# A nanobody at the tryptophan of a YodC family protein

A tryptophan on one strand of the target, a YodC family protein from Enterobacteriaceae, offers a broad aromatic surface among charged and small aliphatic side chains. The binder is a 122-residue nanobody. All structures and binding effects described here come from computation, not measurement.

Target sequence: MSNNSGGLRFKVGDIVYLVSGGPSMSVAEQVRDFKAERGWYYTGHYKCQWFSGKKLDHGVFPEESLTSTPPKP

Starting nanobody: QVQLQESGGGLVQAGDSLRLSCTTSGSTSRILRVGWFRQAPGEEREFGASISRGGSTEYADSVKGRFTISRDNAKNTVYLQMNSLKAEDTAVYYCAAKARVGSSPGPFLIYWGQGTQVTVSS

Numbering runs sequentially along each chain, not by an antibody scheme. In the starting design, the first lead, framework residues F37 and W112 and CDR3 residue I110 rest against that tryptophan, target W40. Framework F37 and F47 meet target F34. Within CDR3, K98 forms a salt bridge with target D33, while V101, P107 and L109 gather around target V60.

## CDR3 between target V60 and W40

Given V101F+I110L, the mutant is expected to fall far short of the current lead in binding. F101 reaches beyond target V60 to H58 and G59, and L110 stays on W40. Binder R45 gains a backbone hydrogen bond to W40 and L109 picks up V31, but F108 leaves target D33 and T43. The loop may be displaced, by either mutation or both.

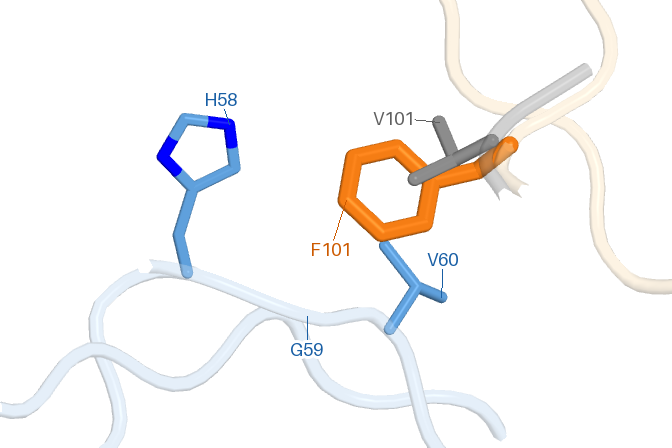
V101F beside target H58, G59 and V60, with the old side chain gray, the new one orange and target residues blue. Dashes in these pictures mark polar contacts in a single prediction; only those that persist from model to model count as bonds in the text.

Following P107N+I110E, the target is predicted to be bound far worse than by the current lead. No reliable pose emerges. Polar groups replace the hydrocarbon that met target V60 and W40, and the glutamate could also be repelled by D33.

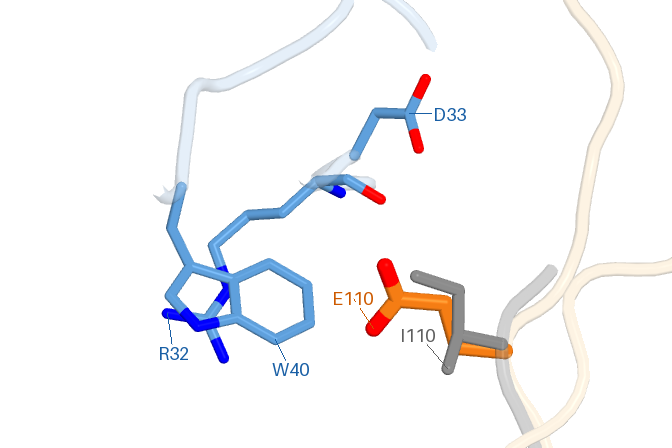
I110E laid onto the earlier pose, with target R32, D33 and W40.

V101I on the binder brings predicted binding down from the current lead. Isoleucine meets target V60 just as valine does, so the contacts do not explain the loss.

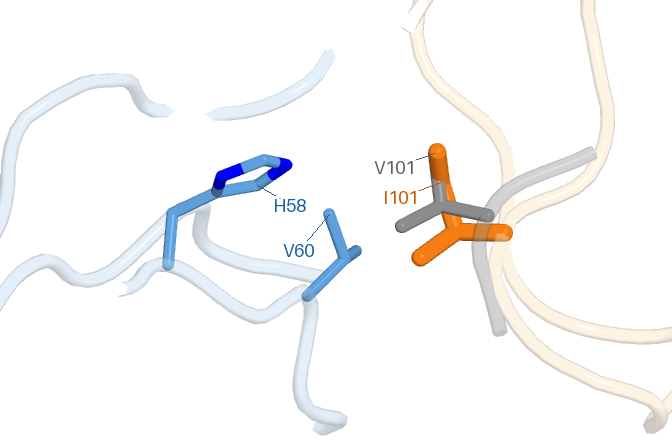
V101I with target H58 and V60.

Given I110Y, the mutant is expected to bind far less well than the current lead. Isoleucine lies against target W40, but with tyrosine in this loop the complex cannot be placed with confidence, and the cause remains open.

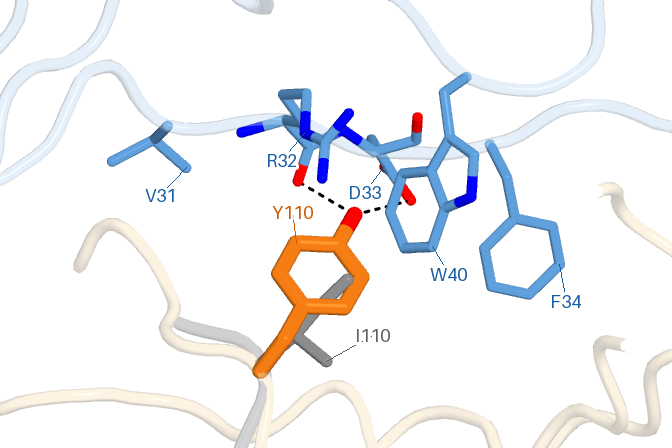
I110Y with target V31, R32, D33, F34 and W40.

## The middle of CDR3

Following P107A, the target is predicted to be bound better than by the current lead. Alanine keeps proline's contact with target V60, so no new partner accounts for the gain. Removing the ring may let the backbone settle more comfortably. This mutant becomes the current lead.

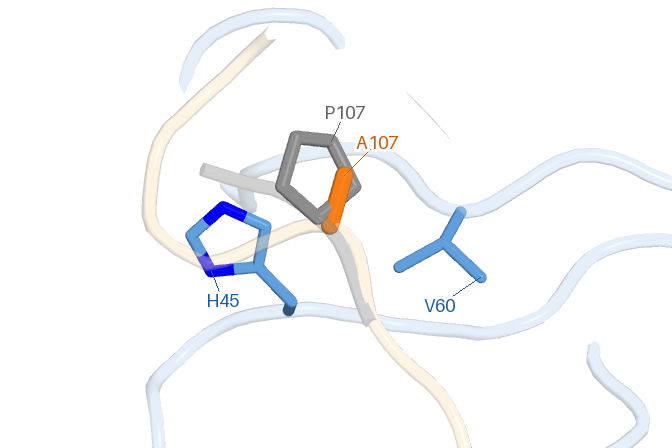
P107A with target H45 and V60.

F108N+L109N on the binder sends modelled binding far below the current lead. F108 lies against target D33, and L109 against K47 and V60. With small amides in their place, no dependable pose is found, plausibly because too much nonpolar surface is lost.

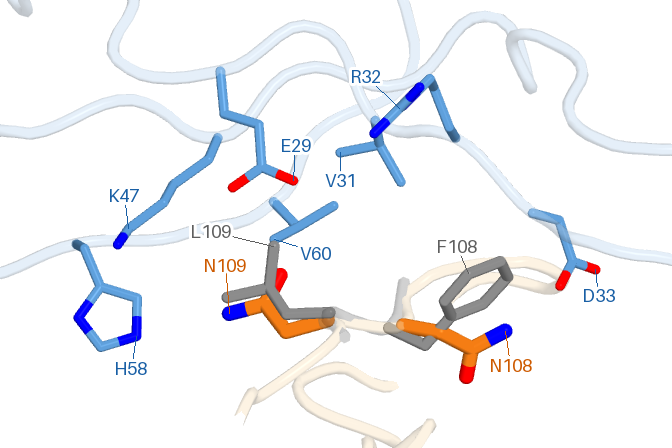
F108N+L109N laid onto the earlier pose, with target V31, D33, K47 and V60.

Given A107F+I110T, the mutant is expected to trail the current lead by a wide margin. Its pose is uncertain. Phenylalanine may crowd target V60, and threonine offers W40 less hydrocarbon than isoleucine, but the two effects cannot be separated.

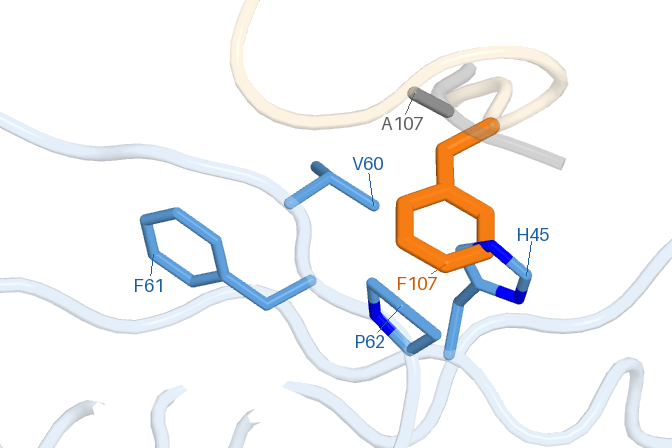
A107F laid onto the earlier pose, with target H45, V60, F61 and P62.

Following L109Y, computed binding is far weaker than for the current lead, with no trustworthy pose. Leucine fits against target V60 and K47, whose long stem can serve as a nonpolar surface. A rigid, hydroxyl-bearing ring probably suits that space poorly.

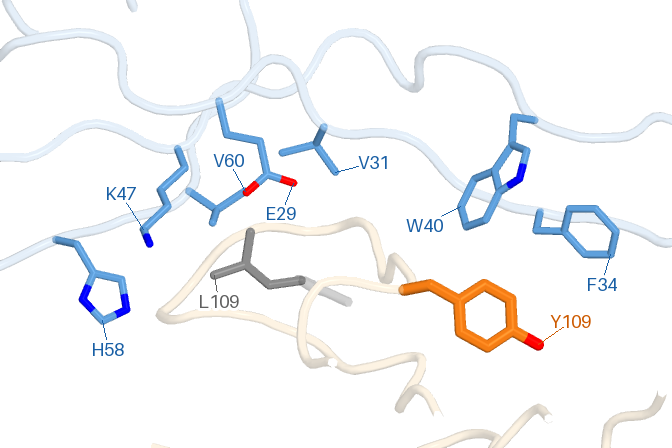
L109Y laid onto the earlier pose, with target E29, V31, K47, H58 and V60.

## CDR2 and the CDR3 contacts around target D33

E58Y+V101P on the binder lowers predicted binding far beneath the current lead. Tyrosine removes a CDR2 negative charge close to target E37, while proline constrains CDR3 where valine meets V60. No convincing pose results, and any benefit from easing the repulsion cannot be judged.

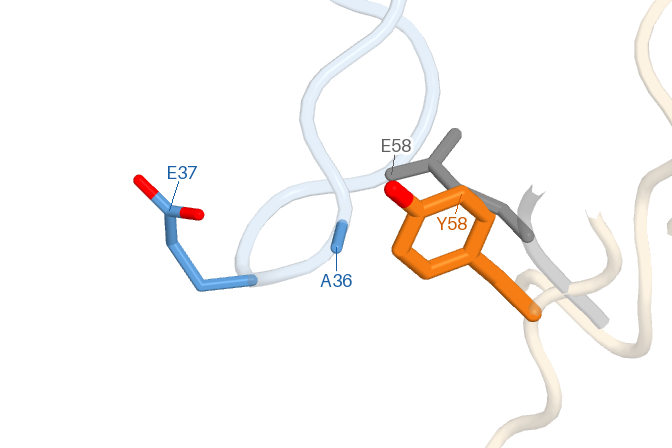
E58Y with target A36 and E37.

Given G106D+I110Y, the mutant is expected to surpass the current lead in binding. Y110 keeps the contact with target W40, adds packing against D33, and hydrogen-bonds to D33 and the F34 backbone. Glycine 106 only grazes target H45 and V60, and aspartate grazes just H45.

Tyrosine's ring and hydroxyl suit this partly aromatic, partly polar spot, yet I110Y alone fares badly in the starting design. Its value therefore seems to depend on A107, D106 or both, perhaps through loop shape. Both mutations join P107A in the current lead.

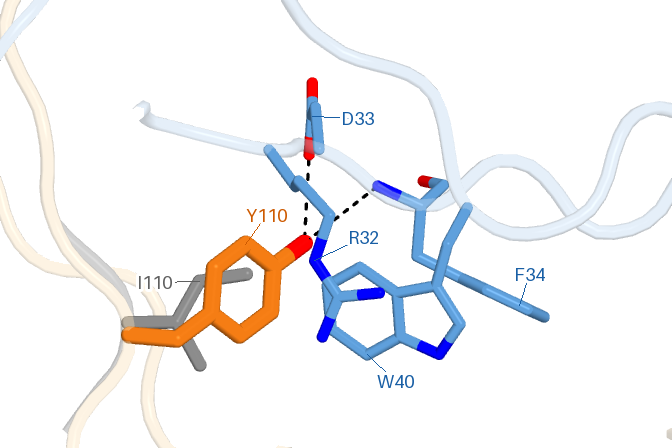
I110Y with target R32, D33, F34 and W40.

Following V101L+F108V, the target is predicted to be bound far worse than by the current lead. L101 still meets target V60. F108 spans V31, D33 and T43, whereas valine reaches only D33. That lost coverage is a plausible cause, though leucine may contribute.

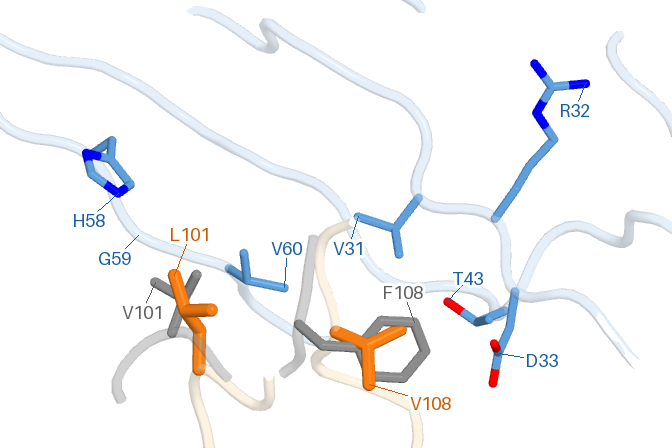
V101L+F108V with target V31, D33, T43 and V60.

L109N on the binder leaves expected binding far below the current lead. Asparagine hydrogen-bonds to target E29 but gives up leucine's packing on K47 and V60, and Y110 loses its bond to the F34 backbone. An exposed hydrogen bond, competing with water, apparently cannot repay those losses.

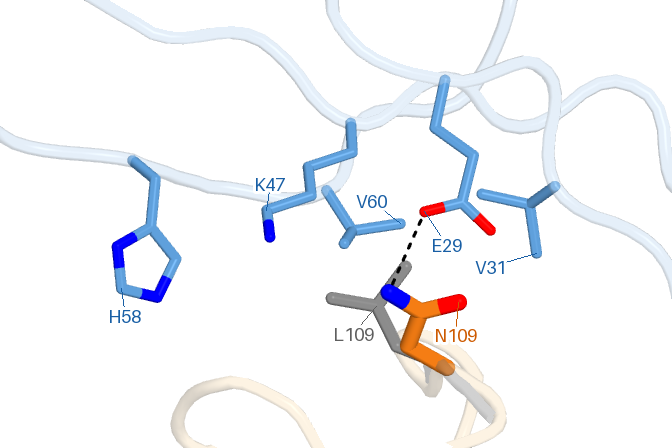
L109N with target E29, V31, K47, H58 and V60.

Given D106F+F108P, the mutant is predicted to fall well short of the current lead. F106 lies against target H45 and P62, A107 moves from V60 to T43 and H45, and binder S104 bonds to the V60 backbone. P108, however, only brushes V31. The new contacts seem a poor exchange for the F108 ring across V31, D33 and T43.

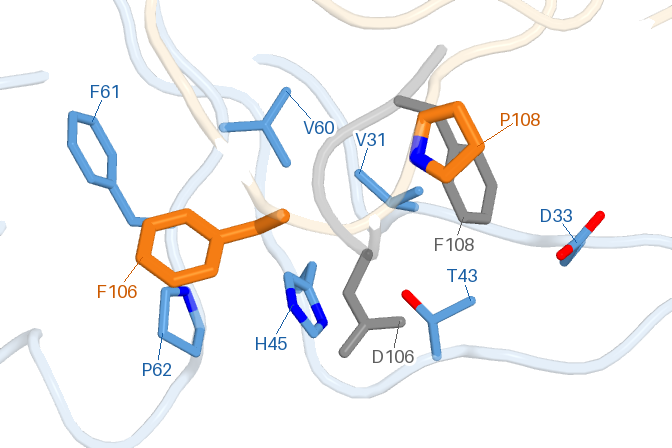
D106F+F108P with target V31, D33, T43, H45 and P62.

## Position 110 between target D33 and W40

Following Y110K, modelled binding is far poorer than for the current lead, and the pose is unresolved. Lysine could in principle pair with target D33, but it lacks the ring that lies on W40 and the hydroxyl suited to tyrosine's hydrogen bonds.

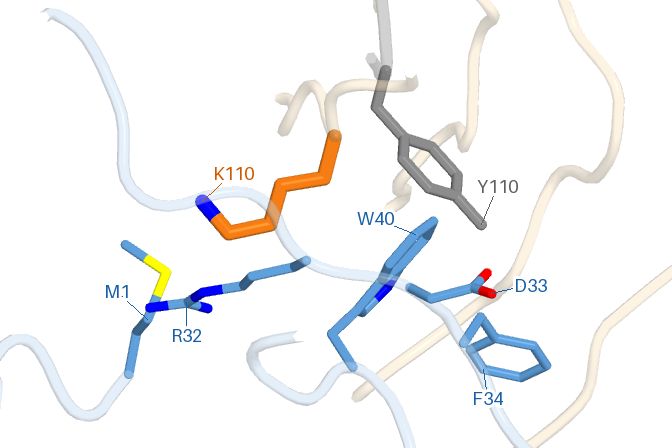
Y110K with target R32, D33, F34 and W40.

D106P+Y110R on the binder takes predicted binding far below the current lead. No credible pose is obtained. Proline may restrict the loop near target H45, while arginine removes the tyrosine that links D33, F34 and W40.

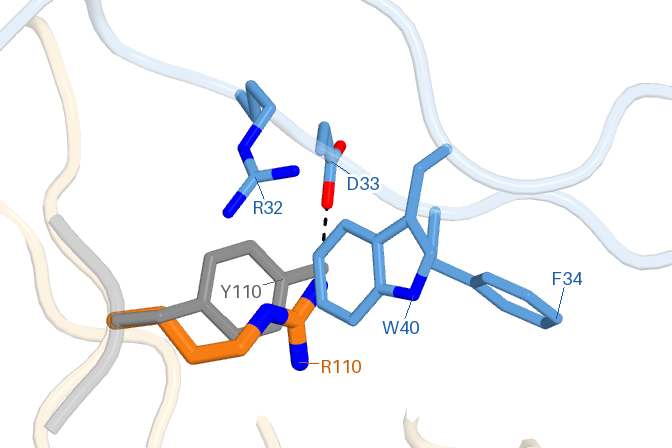
Y110R, from the double mutant, with target R32, D33, F34 and W40.

Given Y110R alone, the mutant is expected to bind less well than the current lead. Arginine forms a salt bridge with target D33 and stays on W40, and F108 gains R32, but the bond to the F34 backbone disappears. Its flat guanidinium may mimic a ring better than lysine can. The milder loss also suggests that D106P adds harm in the preceding mutant.

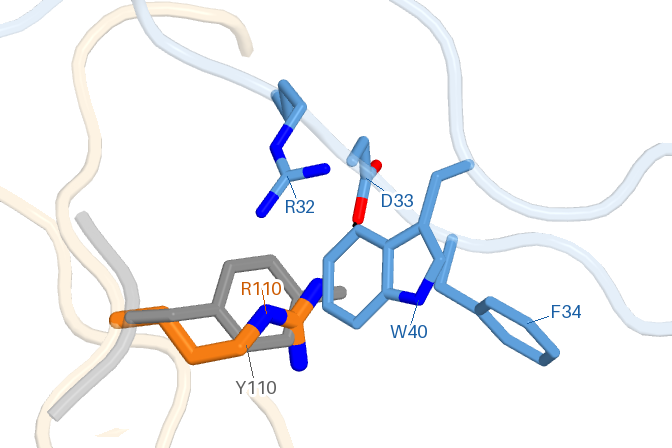
Y110R with target R32, D33, F34 and W40.

## The interface as a whole

The best design carries G106D+P107A+I110Y and is predicted to bind far better than the start. Its confidently modelled interface also includes a hydrogen bond from framework Q1 to target H58.

Final nanobody: QVQLQESGGGLVQAGDSLRLSCTTSGSTSRILRVGWFRQAPGEEREFGASISRGGSTEYADSVKGRFTISRDNAKNTVYLQMNSLKAEDTAVYYCAAKARVGSSPDAFLYYWGQGTQVTVSS

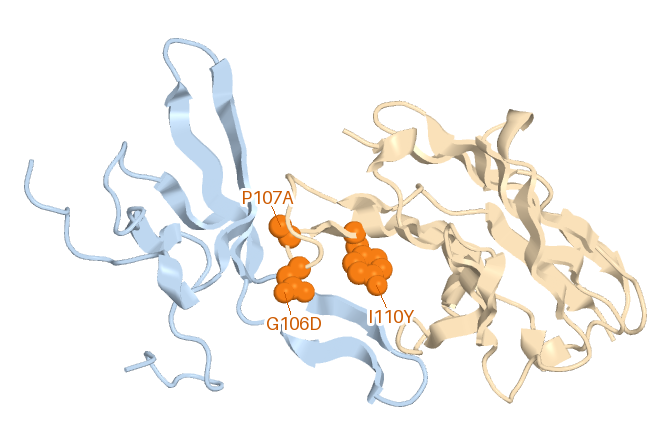
The final complex, with the target pale blue, the binder pale orange and side chains that differ from the start as orange spheres.

The predictions favor a binder that covers target W40 and F34 with aromatic side chains and meets D33 with polar ones. Framework F37, F47 and W112 and the K98 salt bridge serve these roles, though none is varied here. Position 110 does best with tyrosine, in a loop that also carries D106 and A107. Position 108 appears to need a broad ring over target V31, D33 and T43. Around target V60, the preference is for modest aliphatic groups: valine at 101, alanine at 107 and leucine at 109.

The same predictions argue against enlarging 101, shrinking 108, putting asparagine or tyrosine at 109, or replacing Y110 with a positive charge. On this surface, a new hydrogen bond or salt bridge is not expected to make up for disturbing a side chain that already fits.